The target was a BrnT-like toxin from Bippervirus, possibly a single domain of it: MGQTVKIASRARRHGGGRARIIAAMRHCQDPQVSEDRPGVVEFRGLDDHGKGLVILVRDGDRRPNELVVFHVHPVAFYR

The starting binder was a nanobody of 119 residues: QVKLEESGGGLVQAGRSLRLSCAASEHSFSTYTLGWFRQAPGKERESVAVILAAGGITSYADSVKGRFTISRDNAKKTLYLQMNSLKPEDTAVYYCAALEWGDDEYTSWGQGTQVTVSS

In silico complex, binder last:
Amino acid sequence: MGQTVKIASRARRHGGGRARIIAAMRHCQDPQVSEDRPGVVEFRGLDDHGKGLVILVRDGDRRPNELVVFHVHPVAFYR
Amino acid sequence: QVKLEESGGGLVQAGRSLRLSCAASEHSFSTYTLGWFRQAPGKERESVAVILAAGGITSYADSVKGRFTISRDNAKKTLYLQMNSLKPEDTAVYYCAALEWGDDEYTSWGQGTQVTVSS
């Protein structure tokens, strides 16, 4: 599947370089549906330096093969 | 609004498997986020599994992880739920639902299919 990951500019403000985000998504064993936001999936995983990230994604607005990362923040604990 | 119809429910012995299907009637099926939900008698409807339109991104309720698998076939306009290692606690009416991009709630729901797991 030729999935494309788009990272919204606001998500990048918290130091979320593309490599960190992709690494954390790959390391996430257990993506969670958002209880508050239908269609949003939360990834919790370690980036390529062992730091925990929370990453929120949704489908893109025009293509079924596009994911949009619209929020990233670091966490003190990885659950 | 997409028309959705569940099938595959029934009575099954604990430890066995069932596969639920949800057929849709719309060309735009491939653009929807899809989910399976369930409601046991006297309880609130709960999310069971969600699959994004961008395939490969799925999420599961803790109670079903490792046992249930959600999948979709866009060519057949069909959503699936493979339910393995069924438990009596899985007894519920199961619903499929669709969320169009831009909506803030699931607006299309199937009629439901009963799953009953006997010990």

The site on the target combined strand residues (V40, V41, F43, V57 to D59, E66 and L67) with loop residues (Q3, D30 to S34, P38, G39, D61, R62, P64 and N65). Numbering runs sequentially along each chain and follows no antibody scheme. Every structure and every effect on binding described here came from computation, not experiment. Each variant was built on the working design, the best so far, and compared with it.

E100Q removed a negative charge from the binder's CDR3. The starting design could not be placed reliably on the target, so E100 had no known partners. With E100Q applied, predicted binding stayed about the same. The variant could not be placed either, and the starting design was retained.

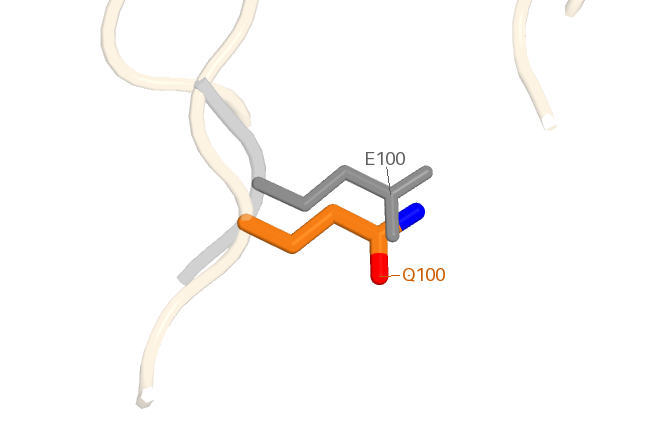
E100Q, with the old side chain in gray and the new one in orange; target residues, blue in these close-ups, are too distant to be drawn here. Only one of the repeated predictions is pictured each time, with dashes for its possible hydrogen bonds; the text follows the consensus of the predictions, so the two can differ.

G102S added a small hydroxyl side chain to CDR3, at a glycine whose contacts were likewise unknown. In this case predicted binding improved, and the variant became the working design. The complex now had a definite pose, with S102 resting against target R58 and hydrogen bonding to target D61 through both backbone and side chain. Serine probably helped by giving that carboxylate a partner and by making the loop less flexible.

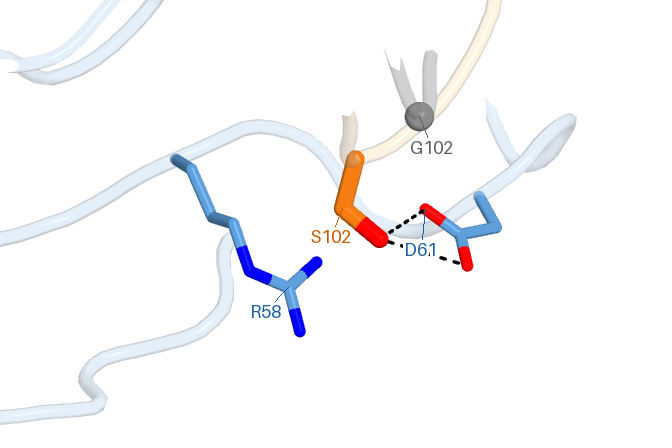
G102S with target R58 and D61.

S30T added a methyl group to a CDR1 serine that only grazed target P64. This mutation disfavored binding in the prediction and was discarded. The pose became uncertain. So faint a contact hardly explained the loss, though branching next to the backbone may have disturbed the loop.

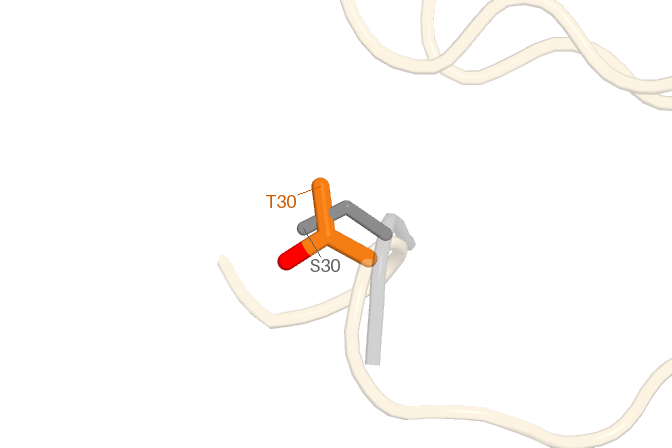
S30T, with no target residue near enough to draw.

D103T neutralized a CDR3 aspartate that brushed target P38. It pushed predicted binding upward and was kept. T103 had no consistent partner, but binder L99 came to lie against target G39, while binder K65 lost a hydrogen bond to target Q32. The benefit was probably indirect, perhaps from shedding an unpaired charge and letting CDR3 resettle.

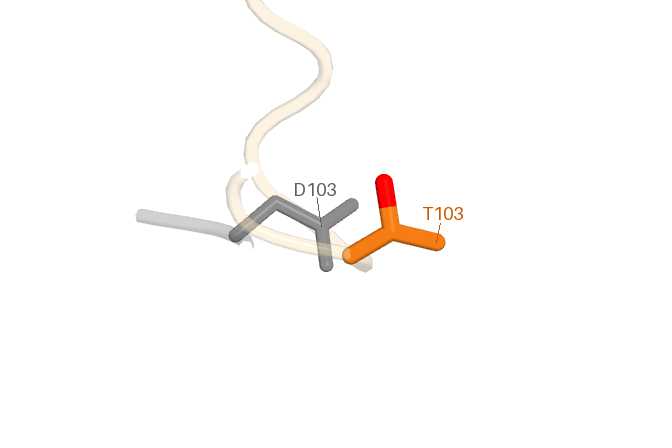
D103T, with no target residue within drawing range.

A53G + D104G stripped two side chains. In CDR2, A53 had leaned on target P64 and made a backbone hydrogen bond to target D59; in CDR3, D104 had formed a salt bridge with target R58. The variant's predicted grip loosened greatly, and it was dropped. No reliable pose remained. Lost packing, a lost charge pair and added flexibility were all plausible causes, and the two mutations could not be judged separately.

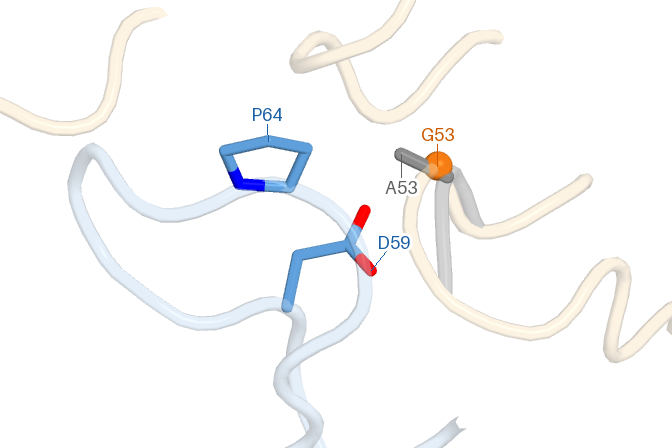
A53G with target D59 and P64.

Y32Q replaced a CDR1 aromatic ring that had only marginal contact with target D59. With the mutation in place, binding was expected to remain much as before, and the working design stood. Q32 skimmed the same aspartate, suggesting that the ring had contributed little.

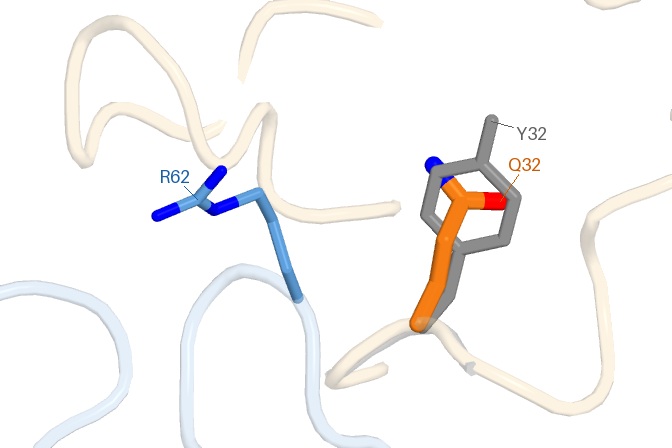
Y32Q with target R62.

T107I put a hydrophobic side chain at a CDR3 position with no lasting target contact. Here modelled binding improved, and the mutation was carried forward. I107 sat against target P38, whose nonpolar ring likely suited isoleucine better than threonine. The wider interface also shifted. Binder S47 and V50 reached target V33 and G39, respectively, and binder Y60 gained a backbone hydrogen bond with target P31. Meanwhile binder I57, W101 and Y106 lost contact with target V41, R62 and P38, respectively.

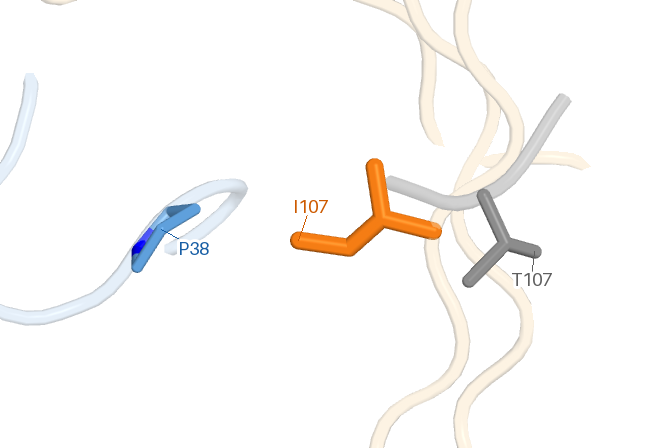
T107I with target P38.

S59H enlarged a CDR2 serine nestled among target P31, Q32, V33 and V41. The mutation strongly disfavored predicted binding and was rejected. The binder could no longer be positioned with confidence, most likely because so enclosed a spot had no room for an imidazole ring.

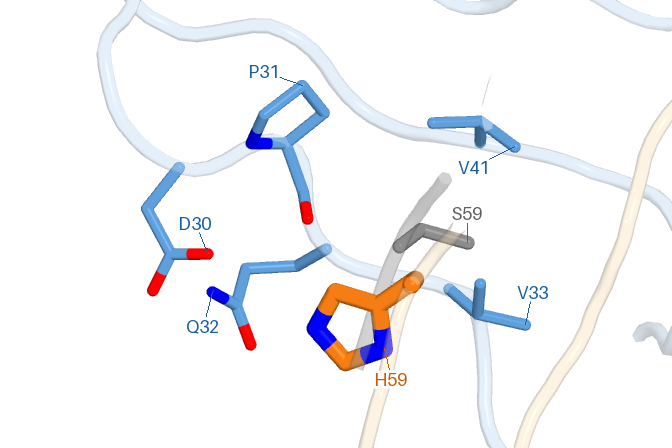
S59H with target D30, P31, Q32, V33 and V41.

A53S added a hydroxyl to the CDR2 alanine that touched target P64 and bonded through its backbone to target D59. It pushed computed binding downward, so alanine stayed. S53 kept the backbone bond and added a side-chain hydrogen bond to D59, but lost the P64 contact. Apparently the extra polar bond did not repay the lost nonpolar packing, a reading consistent with the earlier glycine variant.

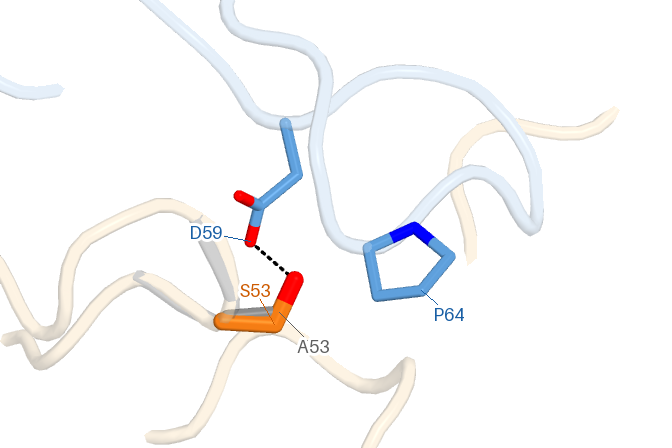
A53S with target D59 and P64.

S30L placed a larger, hydrophobic residue at the CDR1 serine that skirted target P64. The modelled grip loosened sharply, and the variant was set aside. L30 still only skirted P64, while neighboring binder T31 lost its contact with that proline. Leucine may have displaced the loop, although these small changes did not fully explain so large a drop.

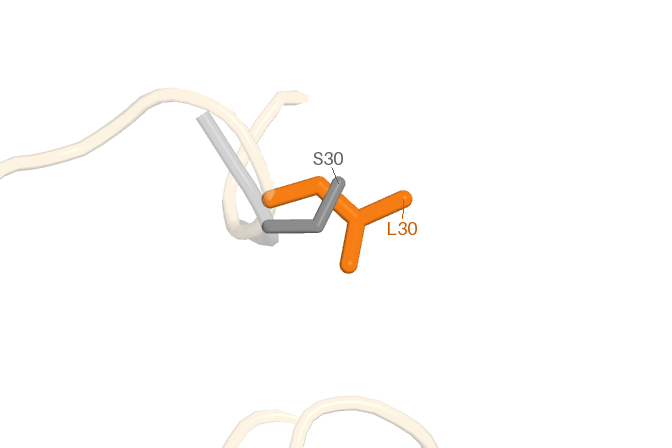
S30L, with no target residue close enough to appear.

S28L made the same substitution at a CDR1 position that did not consistently reach the target. When it was applied, predicted binding persisted essentially unchanged, and it was not adopted. L28 found no partner either, so its added surface presumably went unused.

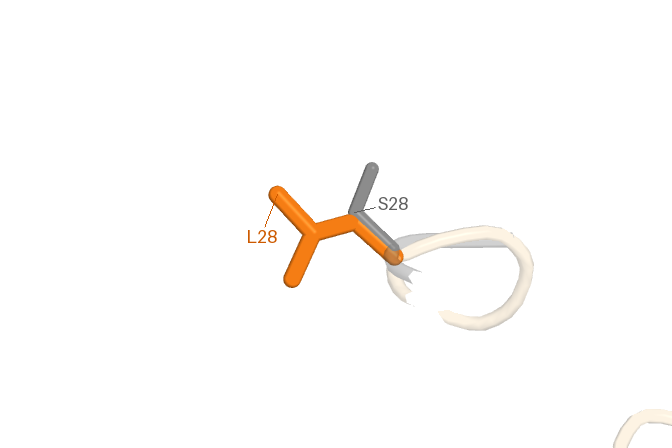
S28L, with no target residue nearby to show.

S30N exchanged the binder serine at the edge of target P64 for a polar amide. As for binding, the prediction was largely unaffected, and serine was retained. N30 stayed in light contact with P64, and binder T31 picked up target R62. Taken with threonine and leucine, this suggested that position 30 preferred a polar residue without a branch at its first side-chain carbon.

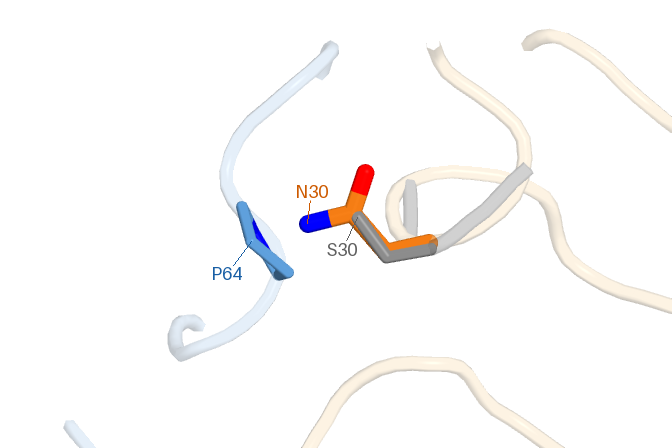
S30N with target P64.

I57A shortened a CDR2 side chain that lay against target F43 and L67. This mutation heavily disfavored binding in the model and was discarded. The pose was no longer dependable. Alanine was probably too short to cover those two hydrophobic strand residues.

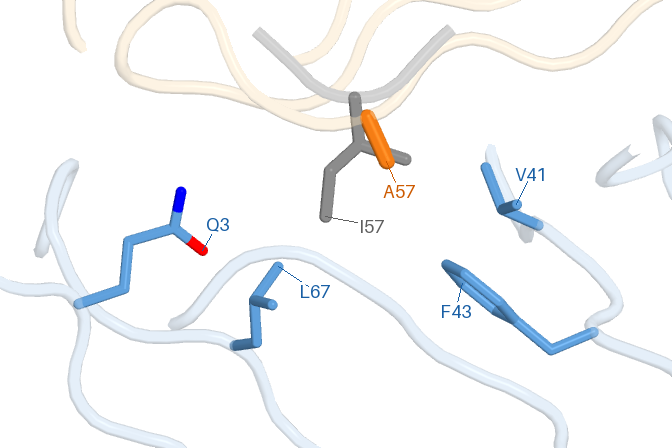
I57A, laid onto the earlier design's pose, with target Q3, V41, F43 and L67.

L99I + E100Q altered adjacent CDR3 residues. L99 had rested on target P38 and G39, whereas E100 had no regular partner. Together they pushed predicted binding upward, and both entered the working design. I99 kept only the P38 contact, Q100 brushed target R62, binder T31 gained contact with R62, and binder Y60 lost its backbone bond with target P31. These exchanges offered no clear explanation. E100Q alone had been neutral, but in a design without a settled pose, so neither mutation could take the credit.

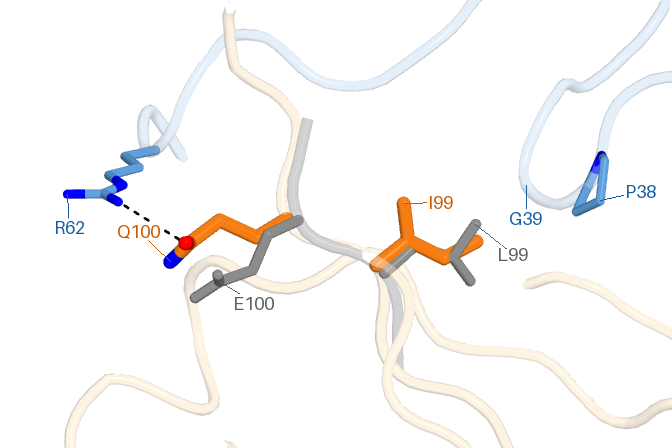
L99I + E100Q with target P38, G39 and R62.

T31S removed a methyl group from the CDR1 threonine touching target R62 and P64. The predicted grip neither tightened nor loosened appreciably, and threonine stayed. S31 lost both contacts, and binder A53 and A54 lost their packing and backbone bond, respectively, with target P64. A new backbone hydrogen bond from binder G55 to target N65 may have compensated.

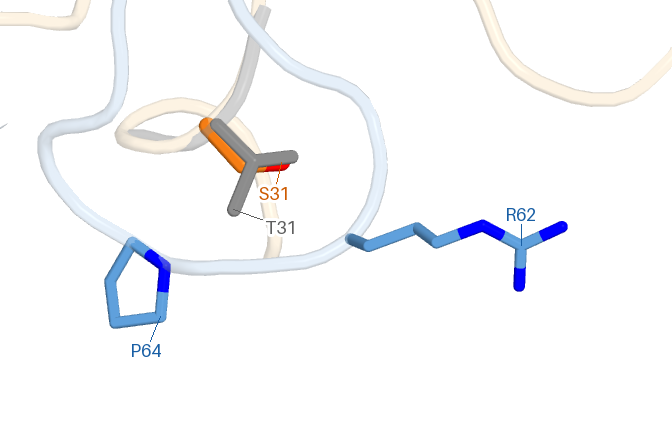
T31S with target R62 and P64.

L52Y introduced an aromatic ring at a CDR2 leucine seated against target V41 and D59. With this mutation, binding was predicted to weaken severely, and leucine was kept. No trustworthy pose emerged, probably because tyrosine was too long and rigid for the space against the strands.

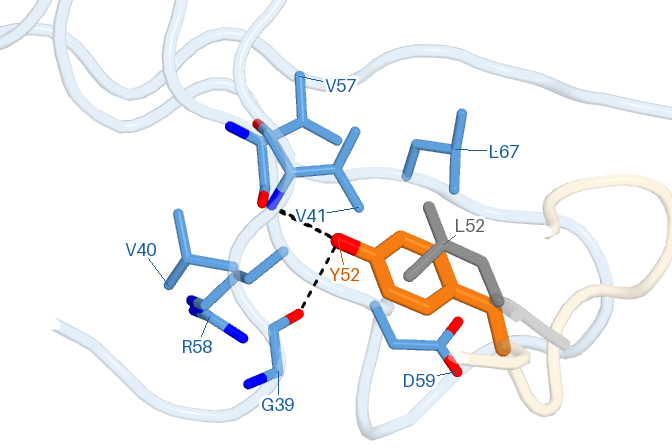
L52Y with target G39, V40, V41, V57, R58, D59 and L67.

L52I + G55L reshaped that same leucine, with its contacts to target V41 and D59, and enlarged a CDR2 glycine that lightly touched target Q3 and P64. Predicted binding suffered badly, and the pair was rejected. The binder again lacked a settled placement. Isoleucine's different branching may have fitted poorly, or the loop may have needed glycine at 55; the variant could not distinguish these.

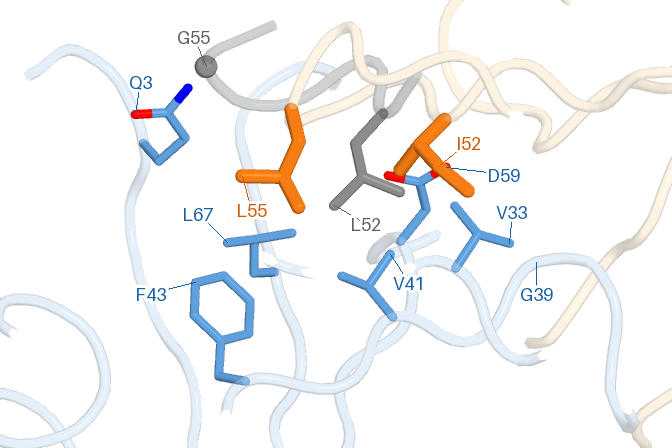
L52I + G55L with target Q3, V33, G39, V41, F43, D59 and L67.

T31Q + Q100T swapped polar residues between CDR1 and CDR3. T31 had contacted target R62 and P64, and Q100 had just reached R62. The pair had a roughly neutral influence on computed binding and was not taken up. Neither new residue held a contact, and binder A53 and A54 again disengaged from target P64. As with T31S, this edge of the interface seemed able to rearrange at little cost.

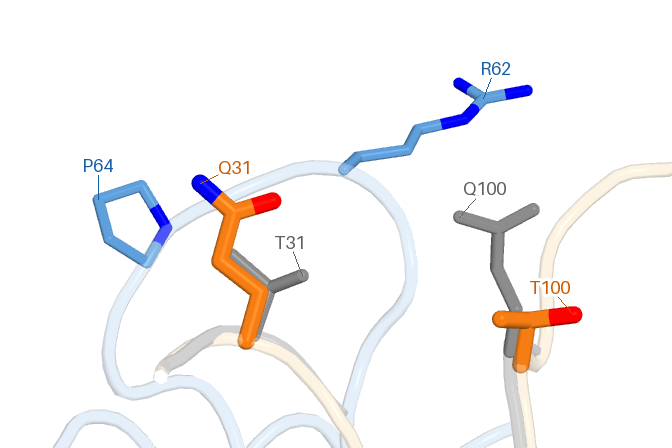
T31Q + Q100T with target R62 and P64.

The best design overall was therefore L99I + E100Q + G102S + D103T + T107I, with every retained mutation in CDR3. It had a confidently modelled interface and was predicted to bind far better than the start.

Its sequence was: QVKLEESGGGLVQAGRSLRLSCAASEHSFSTYTLGWFRQAPGKERESVAVILAAGGITSYADSVKGRFTISRDNAKKTLYLQMNSLKPEDTAVYYCAAIQWSTDEYISWGQGTQVTVSS

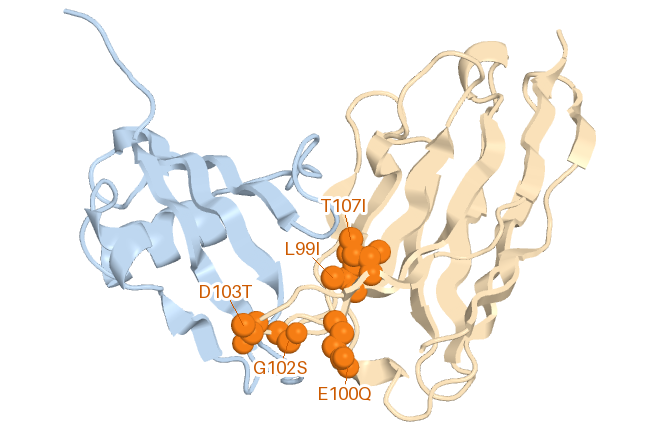
The whole final complex, with the target in pale blue, the binder in pale orange and the side chains that differ from the start as orange spheres.

For this target, the predictions favored a closely fitted CDR2: leucine at 52 against target V41 and D59, a sizable hydrophobic residue at 57 over target F43 and L67, a small residue at 59 beside target P31 to V33, and alanine at 53, its backbone bonded to target D59. In CDR3 they favored aliphatic residues at 99 and 107 against target P38, and small neutral polar residues at 102 and 103, although neither of these two touched the target steadily in the final model. Further modelled support came from positions never varied, including binder T33 hydrogen bonding to target D59, binder W101 lying across target G39, R58 and D59, and binder K65 forming a salt bridge with target D30.

Binder positions 28, 31 and 32 tolerated the substitutions tried. The predictions argued against rings at 52 or 59, truncation at 57, serine at 53, threonine or leucine at 30, and the pairs A53G + D104G and L52I + G55L.